# Case Study: A Minibinder on a YdhG-like Domain Protein

The target is a YdhG-like domain-containing protein from the bacterial family Archangiaceae; the sequence shown may be one domain of it.

Target sequence: MAARKTQAKKASAKKAPAKKTKASAPKKSGPEEVAEYLKQLEHPLKAEIEAVRELILGANRKIAERVKWNAPSFYYQQDLAAFHLRPRDCVHVVFVFPQGTMPADRFGFLEGDYKDRRMARFRSMAEIQEHKAGLVKLVNHWVRAIDQLSAA

Every structure and every outcome here is computed; nothing has been measured at the bench.

The site combines a strand surface with its neighboring loops. Target residues Ala71, Ala82, Val94 and Val96 form a nonpolar patch, with Trp69 offering a broad aromatic face beside it. Charge surrounds them: Lys68, Arg86, Arg117 and Arg121 are basic, while Asp79 and Asp116 are acidic.

The binder is a 70-residue helical minibinder.

Starting sequence: MSLYEEAEELFNEFVDEEEKFPFEEMLKDMLESEGNIALFPILFASNEEEEKKAEEIEKLLRKLIKELKQ

A model of the two together, with the target as the first chain:
């Protein structure tokens, strides 16, 4: 409640202003870009964002990271996911599933009914740890699906 | 107004001035990278109403991308 406040605008809930990133688009390696982005990030759940980042990267060595669309994102041949940082009351991650790779399984945390994407919303470190195994399973399932698309 | 001009106008209205980047670069990414349309413009939405606006922009972008690939 207190963190939410009373702002009124589009800018109200933001990665506040992790604004610096607009003026000086990253030109470094993907991991360096993300590290700099997160260093400057002002978000109530920053520690939780970093925990999810480490879980996704640790789930499969094929996953790489970069800053794209002004957000830390993850990929392997295609985009896997990006942080949606405007919500300040949760760690919001958008996962993308190209070309019929959408899993029937929600791994305990995936939300939404879009054809090609699902969202995860974690509200605390405890919730992230509760879904750690599911998140690892999701990432590995996705990597296998991408590899199968590449072999076809 | 062309589909391109309509999409560019909505993009520029939707992306904050502080975060604005060239519409043409976004389109190039979407033409080259699968899944980018699913990420933009939702990443710039701050609430449910803006998420609905993002979905409208997404539909327009999908039409534009289809036109550009032909």
């Amino acid at each position: 409640m207190a963190a939410r406040k009373t702002q009124a605008k589009k800018a109200s809930a933001k990665k506040a202003p992790a604004k610096k990133t607009k003026a000086s688009a990253p030109k470094k390696s993907g991991p360096e870009e993300v590290a700099e982005y997160l260093k400057q990030l002002e978000h109530p759940l920053k520690a939780e964002i970093e925990a999810v980042r480490e879980l996704i990267l640790g789930a499969n060595r094929k996953i790489a990271e970069r800053v794209k669309w002004n957000a830390p994102s993850f990929y392997y041949q295609q985009d896997l996911a990006a942080f949606h940082l405007r919500p300040r009351d949760c760690v919001h991650v958008v996962f993308v599933f190209p070309q019929g790779t959408m899993p029937a399984d929600r791994f305990g945390f995936l939300e939404g009914d879009y054809k090609d994407r699902r969202m995860a919303r974690f509200r605390s470190m405890a919730e992230i740890q509760e879904h750690k195994a599911g998140l690892v399973k999701l990432v590995n399932h996705w990597v296998r699906a991408i590899d199968q698309l590449s072999a076809a | 107004m062309s589909l391109y001009e309509e999409a560019e106008e909505l993009f520029n209205e939707f992306v904050d001035e502080e975060e604005k980047f060239p519409f043409e670069e976004m389109l190039k990414d979407m033409l080259e990278s699968e899944g980018n349309i699913a990420l933009f413009p939702i990443l710039f939405a701050s609430n449910e109403e803006e998420e609905k606006k993002a979905e409208e922009i997404e539909k327009l972008l999908r039409k534009l991308i289809k036109e550009l690939k032909q």

In its predicted pose, binder Leu39 on the third helix covers the nonpolar patch and Phe21 lies against Trp69. Binder Glu19 pairs with Arg86, Glu58 with Arg117, and Arg62 with Asp116. Each variant below carries two swaps made on the incumbent, the best design so far. A variant that ranks higher becomes the incumbent; otherwise its swaps are dropped.

## Serine 33 to asparagine, glycine 35 to valine

This variant ranks far higher than the starting design and becomes the incumbent. Residue 33 sits in the loop before the third helix, and residue 35 near that helix's start. Glycine 35 has no side chain to offer and only grazes Val96; valine packs against Val96 and Pro98. Asn33 makes only slight contact with Gln78. The pose also shifts, and binder Asn36 now hydrogen-bonds to Asp79. Added nonpolar surface at 35 probably helps, though the swaps were not tested separately.

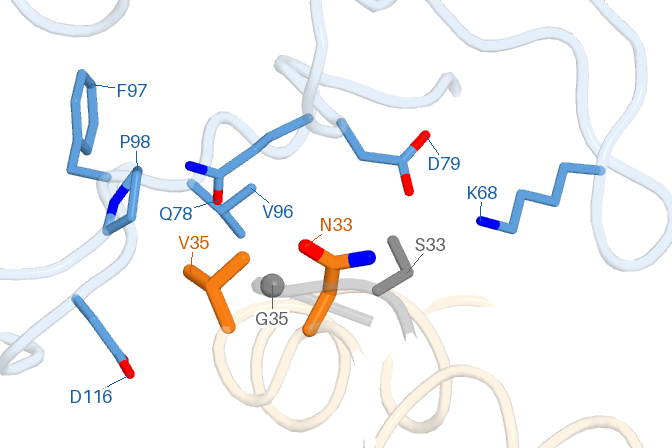
Serine 33 to asparagine and glycine 35 to valine near target residues Gln78, Val96 and Pro98, with the old side chains gray, the new ones orange and the target's residues blue. In every panel, a dashed line is a polar contact in that particular model; only those that persist from model to model count as bonds in the text.

## Leucine 39 to histidine, phenylalanine 40 to glutamate

The pair is computed to be strongly unfavorable, and the incumbent stays. Leu39 packs on Asp79, Ala81, Ala82, Val94 and Val96, while neighboring Phe40 packs on Lys68 and Trp69. With both replaced, the model finds no dependable placement, so the new contacts cannot be read. A likely reason is that two greasy side chains give way to more polar ones on a largely nonpolar surface.

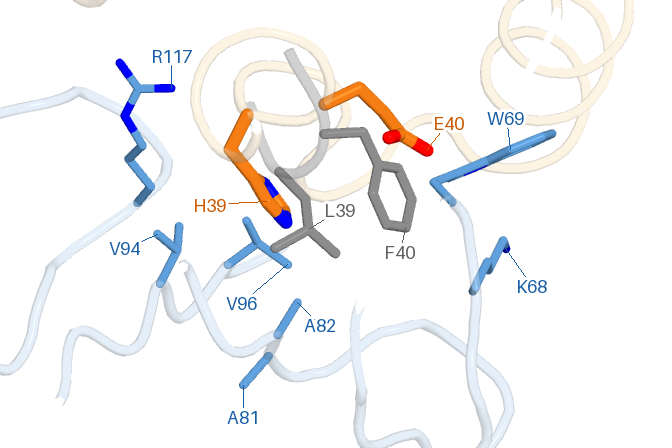
Leucine 39 to histidine and phenylalanine 40 to glutamate, laid onto the earlier design's pose near Trp69, Ala82, Val94 and Val96.

## Glutamate 18 to leucine, leucine 43 to lysine

Far lower is where this variant ranks. Glu18, in a loop, has no steady contact with the target to lose. Leu43, on the third helix, packs on Ala82 and His84. Again no trustworthy pose emerges. Lysine's positive charge probably suits that mostly nonpolar spot poorly, but the effect of leucine 18 is not isolated.

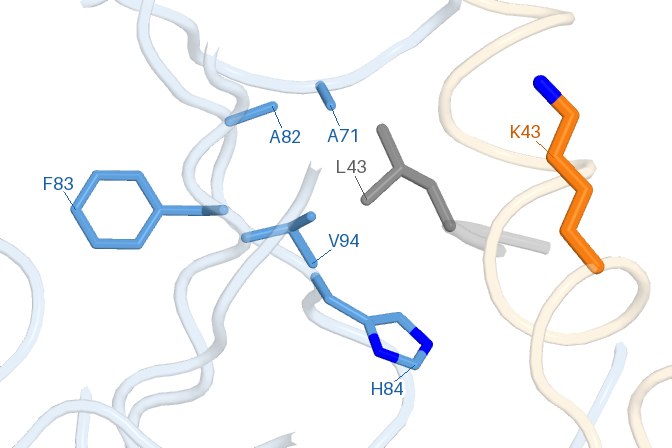
Leucine 43 to lysine, laid onto the earlier design's pose beside Ala82 and His84.

## Leucine 43 to alanine, glutamate 58 to threonine

The incumbent holds: this variant also ranks far lower. Alanine keeps position 43 nonpolar but is much smaller than leucine. On the fourth helix, threonine 58 is uncharged, so it cannot form the salt bridge that Glu58 makes with Arg117. The modelled placement is unreliable, and the loss may come from the missing bulk, the missing charge or both.

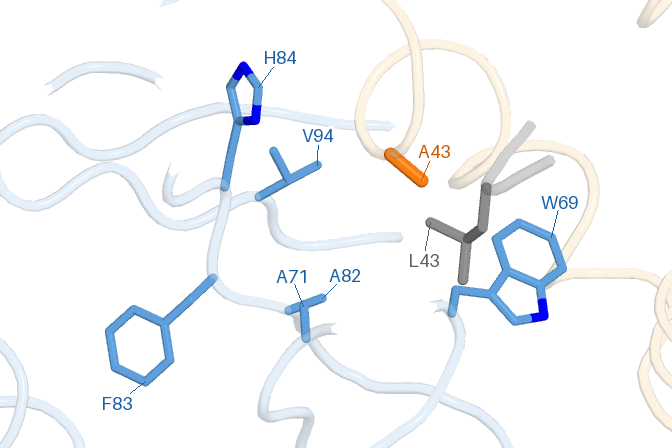
Leucine 43 to alanine near Ala82 and His84.

## Alanine 45 to serine, serine 46 to asparagine

These neighboring loop swaps are computed to be strongly unfavorable together. Residue 45 holds His84 through its backbone, and serine keeps that bond. Ser46 hydrogen-bonds to Arg86, whereas asparagine only brushes it. The pose moves as well: binder Asp29 loses its salt bridge with Lys68, and Val35 leaves Pro98. Those lost contacts may explain the drop better than side-chain polarity, since asparagine is polar too.

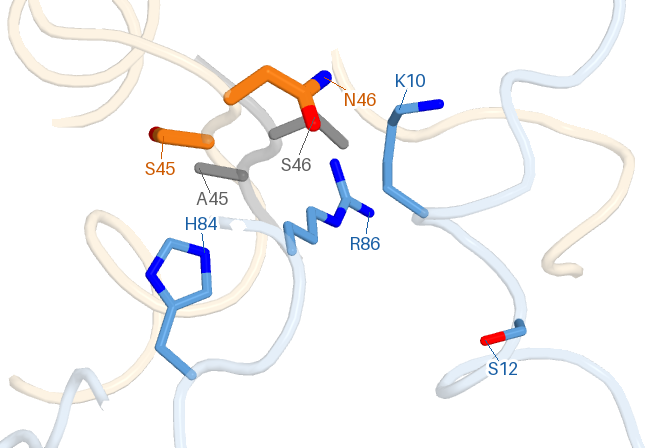
Alanine 45 to serine and serine 46 to asparagine near His84 and Arg86.

## Glutamate 51 to proline, glutamate 58 to lysine

This variant ranks far below the incumbent. Both positions lie on the fourth helix. Glu51 has only light contact with His84 and Arg121, while Glu58 forms a salt bridge with Arg117. No firm pose is predicted for the replacement pair. Lysine 58 would place positive charge where a negative one pairs with arginine, a plausible cause of trouble; proline, which fits poorly within helices, could be another.

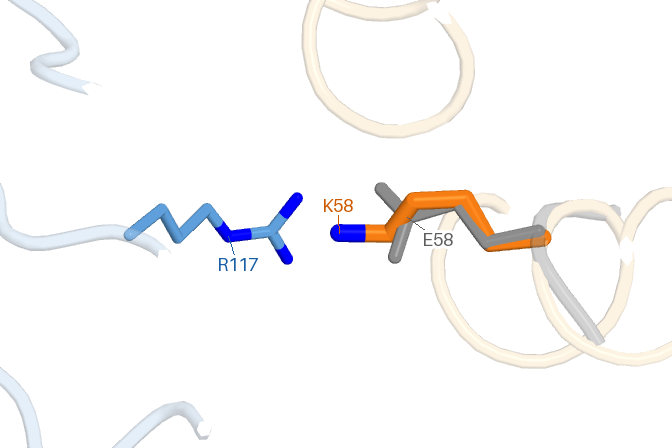
Glutamate 58 to lysine, laid onto the earlier design's pose beside Arg117.

## Glutamate 19 to aspartate, glutamate 25 to isoleucine

The ranking is far lower, even though charge is conserved at position 19. Loop residue Asp19 still forms the salt bridge with Arg86, and its backbone gains a hydrogen bond to Asn70. On the second helix, Glu25 only grazes Trp69, and isoleucine has no steady contact. Elsewhere, Asp29 loses its salt bridge with Lys68, and Asn36 trades Asp79 for Lys68 and Trp69. The shifted pose is a likelier culprit than the local contacts at 19.

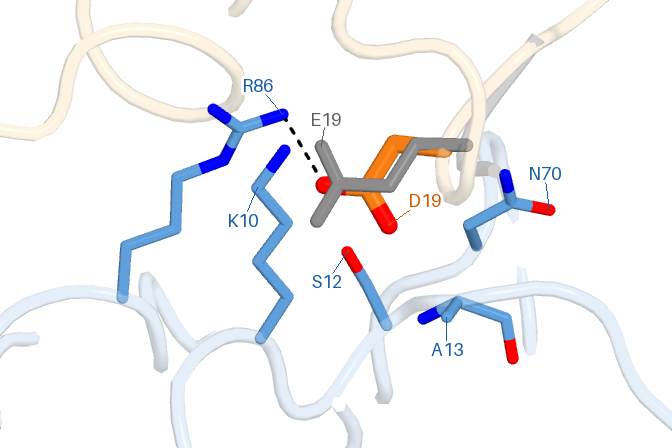
Glutamate 19 to aspartate near Asn70 and Arg86, with the old binder laid onto the new pose.

## Asparagine 36 to lysine, phenylalanine 40 to glutamate

Computed to be strongly unfavorable, this variant leaves the incumbent in place. Asn36 hydrogen-bonds to Asp79 and packs on it; Phe40 covers Lys68 and Trp69. Lysine might be expected to suit acidic Asp79, yet no dependable pose forms. Glutamate 40, which exchanges an aromatic ring for a charge against Trp69, may be the heavier burden, though the pair cannot be separated.

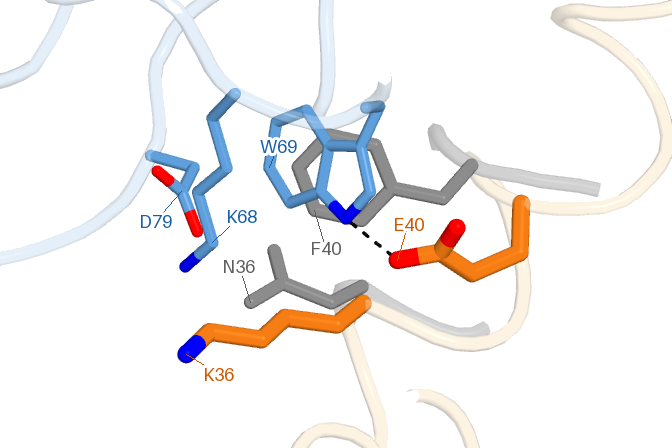
Asparagine 36 to lysine and phenylalanine 40 to glutamate near Lys68, Trp69 and Asp79.

## Leucine 39 to tyrosine, glutamate 55 to lysine

A far lower rank follows, despite well-kept contacts at position 39. Tyrosine retains leucine's partners on the nonpolar patch and adds Trp69. On the fourth helix, lysine 55 still packs on Tyr114 but loses glutamate's hydrogen bond to it. The pose shifts, costing Asp29 its salt bridge with Lys68 and Asn36 its hydrogen bond to Asp79. These polar losses may outweigh the extra aromatic contact.

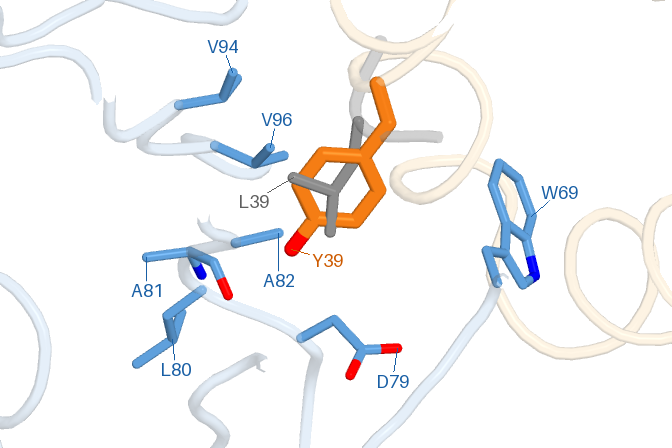
Leucine 39 to tyrosine near Trp69, Ala82, Val94 and Val96.

## Glutamate 19 to valine, glutamate 55 to aspartate

This variant ranks lower, by a plain rather than a large margin. Valine 19 packs on Asn70 and hydrogen-bonds to it through the backbone, but gives up the salt bridge with Arg86. Aspartate 55 keeps both the packing and the hydrogen bond with Tyr114. Asp29 again loses Lys68, and Asn36 again leaves Asp79. Loss of negative charge opposite Arg86 is a reasonable contributor.

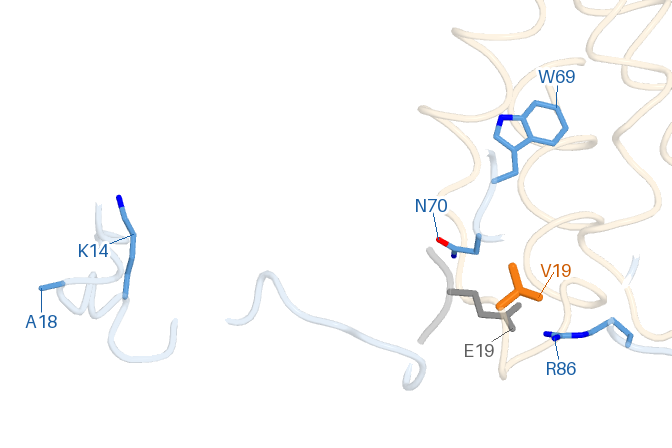
Glutamate 19 to valine near Asn70 and Arg86.

## Phenylalanine 21 to tyrosine, asparagine 33 to glutamine

Small as these swaps look, the variant ranks far lower. In its loop, Phe21 packs on Trp69 and Asn70; tyrosine keeps only Trp69. Glutamine 33 actually gains, packing on Gln78 and hydrogen-bonding to the backbone of Asp79. Meanwhile Leu39 slides from Asp79 and Ala82 onto Trp69. The local contacts do not clearly account for so large a drop.

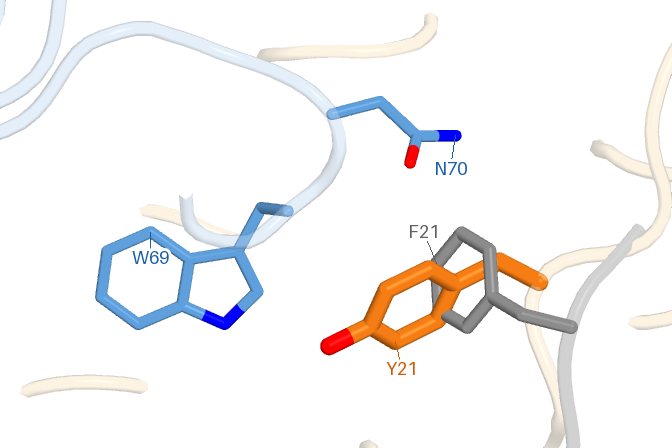
Phenylalanine 21 to tyrosine near Trp69 and Asn70, with the old binder laid onto the new pose.

## Glutamate 18 to tyrosine, phenylalanine 44 to isoleucine

The pair is computed to be strongly unfavorable. Residue 18 has no steady target contact before or after. Phe44, in the loop following the third helix, hydrogen-bonds to Arg86 through its backbone; isoleucine barely meets that arginine. The pose shifts, and Phe40 no longer packs on Trp69. That loss may matter, but the contacts leave much unexplained.

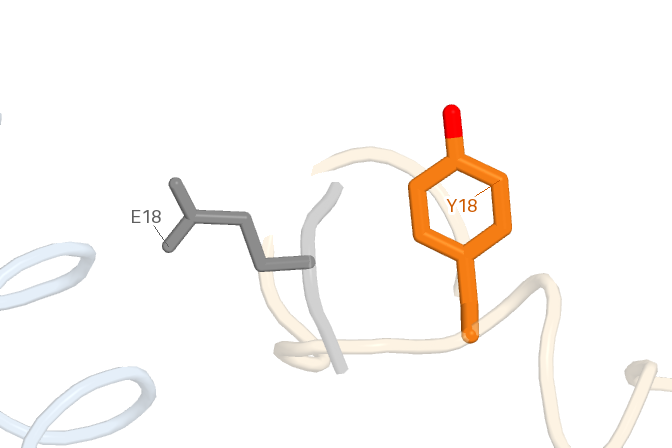
Glutamate 18 to tyrosine, with the old binder laid onto the new pose and no target residue close enough to be drawn.

## Phenylalanine 14 to leucine, aspartate 16 to serine

This variant ranks higher, by a plain margin, and becomes the new incumbent. Residue 14 on the first helix never has steady contact with the target. Asp16, in the next loop, lightly touches Arg86; serine does not. In the shifted pose, Ala38 packs on Val96, Ile42 on His84, and Leu39 on Trp69 instead of Asp79 and Ala82. Nothing at the swapped positions explains the gain directly.

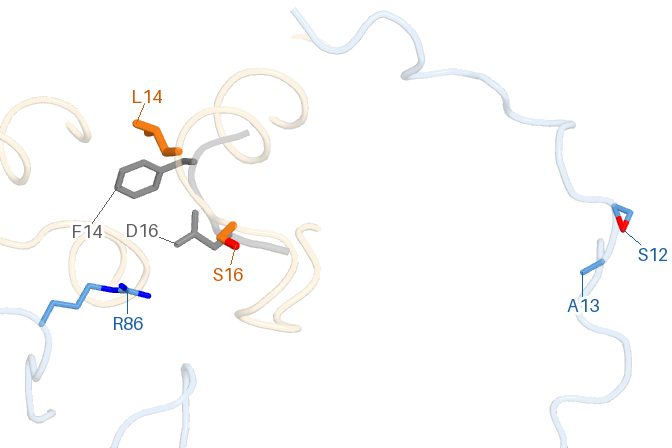
Phenylalanine 14 to leucine and aspartate 16 to serine, with Arg86 the main target residue nearby.

## Leucine 39 to lysine, glutamate 55 to aspartate

Against the new incumbent, this variant ranks far lower. Leu39 now packs on Trp69, Val94 and Val96; lysine abandons all three and lightly touches Asp116. Aspartate 55 retains only faint contact with Tyr114 and Arg117. A charged side chain in place of a nonpolar one at 39 is a likely cause, with the pose shift and the second swap also in play.

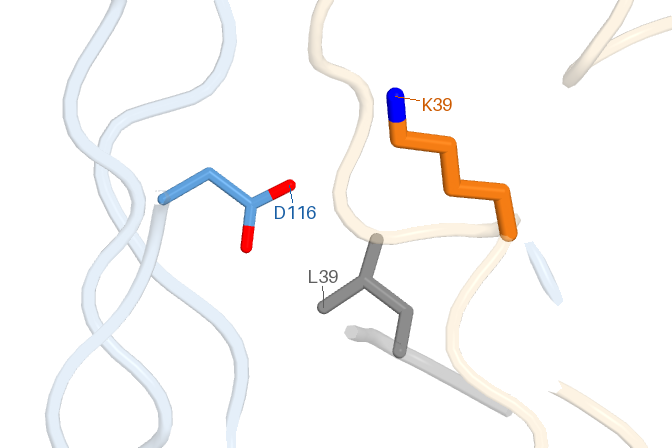
Leucine 39 to lysine near Asp116, with the old binder laid onto the new pose.

## Lysine 52 to leucine, glutamate 55 to methionine

Both swaps make the fourth helix greasier, and the result ranks far lower. Lys52 only skims Tyr114, and leucine makes no steady contact. Methionine 55 still packs on Tyr114 but cannot reproduce glutamate's side-chain hydrogen bond. Glu19 also loses its hydrogen bonds to Asn70. The missing polar contacts plausibly contribute.

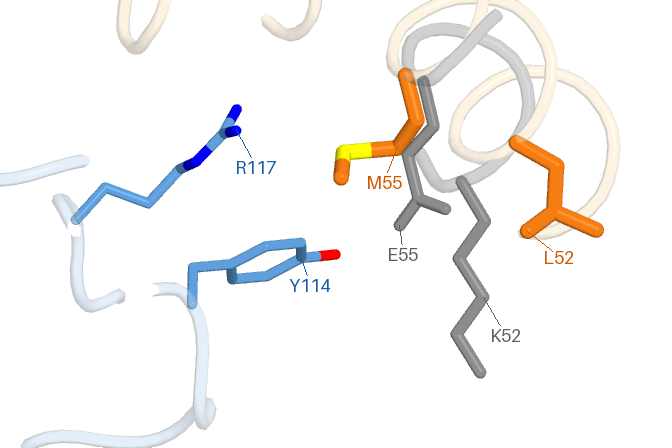
Lysine 52 to leucine and glutamate 55 to methionine near Tyr114 and Arg117, with the old binder laid onto the new pose.

## Isoleucine 42 to lysine, phenylalanine 44 to isoleucine

The incumbent survives a variant computed to be strongly unfavorable. Ile42, on the third helix, packs on His84 and Val94. Lysine keeps Val94 and reaches Tyr114 and Met119, but brings its positive charge close to Arg121. That repulsion is a plausible penalty. Isoleucine 44 gains a backbone hydrogen bond to Arg86, so losing that bond cannot be the explanation here.

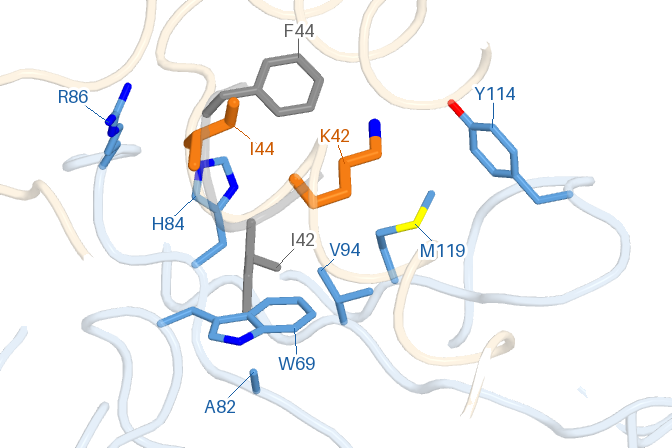
Isoleucine 42 to lysine and phenylalanine 44 to isoleucine near His84, Arg86, Val94 and Met119.

## Isoleucine 42 to serine, glutamate 50 to aspartate

Here too the variant ranks far lower. Serine 42 keeps some packing on Val94 and gains a hydrogen bond to Arg117, but no longer packs on His84. Aspartate 50, on the fourth helix, merely brushes Arg86, where glutamate had no steady contact. Serine's small, polar side chain probably covers the nonpolar surface less well than isoleucine, although Glu19 and Asp29 also lose hydrogen bonds as the pose moves.

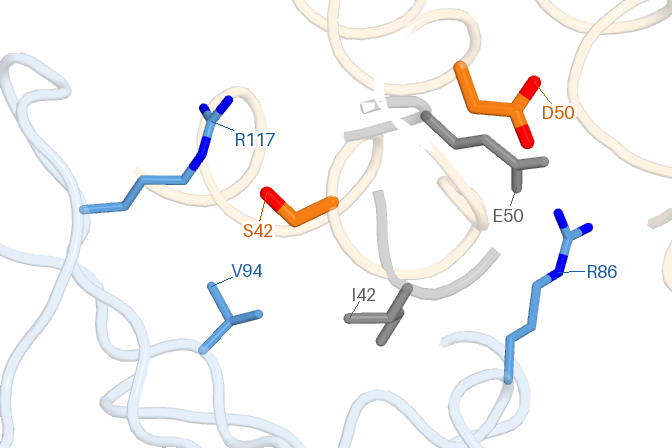
Isoleucine 42 to serine and glutamate 50 to aspartate near Arg86, Val94 and Arg117, with the old binder laid onto the new pose.

## Glutamate 19 to leucine, leucine 43 to alanine

This combination ranks far lower. Glu19 holds Asn70 by hydrogen bonds and Arg86 by a salt bridge; leucine has no steady target contact at all. Alanine 43 still packs on Trp69 but loses the backbone hydrogen bond to Arg86. Removing the acid at 19 is a likely part of the cost, with the smaller residue at 43 possibly adding to it.

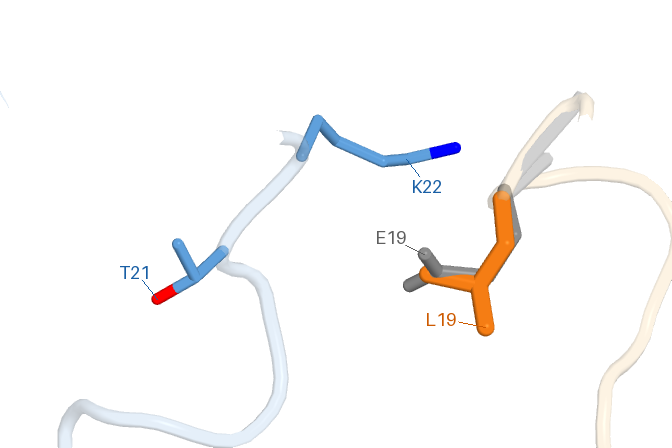
Glutamate 19 to leucine near Thr21 and Lys22, with the old binder laid onto the new pose.

## Leucine 39 to methionine, glutamate 51 to tryptophan

The variant ranks plainly lower, not drastically so. Methionine 39 keeps Trp69, Val94 and Val96 and adds Ala81 and Ala82. Tryptophan 51 packs on His84, His92 and Met119, but glutamate's salt bridge with Arg121 is gone. Glu19 also loses its hydrogen bonds to Asn70, and Phe21 leaves Trp69. More packing evidently does not offset these changes in the model.

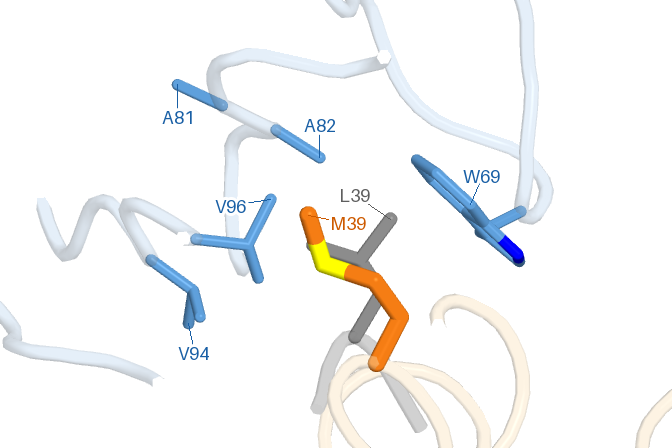
Leucine 39 to methionine near Trp69, Ala81, Ala82, Val94 and Val96.

## The best design

The overall best is the incumbent carrying asparagine 33, valine 35, leucine 14 and serine 16. It ranks far higher than the starting design, with a confidently predicted interface.

Final sequence: MSLYEEAEELFNELVSEEEKFPFEEMLKDMLENEVNIALFPILFASNEEEEKKAEEIEKLLRKLIKELKQ

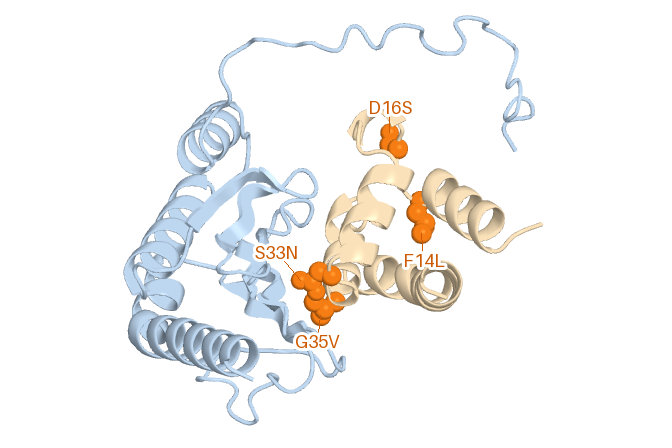
The whole final complex, with the target pale blue, the binder pale orange and the side chains that differ from the start shown as orange spheres.

## What this target wants from a binder

The predictions favor a nonpolar third helix over the strand patch and Trp69. Leucine at 39 outranks histidine, tyrosine, lysine and methionine, each tested with a second swap, so fit seems to matter as well as greasiness. Phenylalanine at 40, isoleucine at 42 and leucine at 43 are also favored; avoid charge there, and avoid shrinking 42 or 43. Valine at 35 supplies useful contact with Val96 and Pro98, though its gain came alongside asparagine 33.

Around that core, the predictions favor acids facing the target's basic residues: glutamate at 19 for Arg86, at 51 for Arg121 and at 58 for Arg117. At 19, even aspartate ranks lower in its pair, so charge alone is not enough. Glutamate at 55 suits Tyr114 through both packing and a hydrogen bond, and asparagine at 36 suits Asp79.

Phenylalanine at 21 is worth keeping against Trp69, as is the loop at 44 to 46 beside His84 and Arg86, though the paired swaps leave individual effects uncertain. Finally, the gain with leucine 14 and serine 16 shows that positions with little or no target contact can still shift the predicted outcome. An added local contact is no guarantee of a better design if the rest of the pose moves.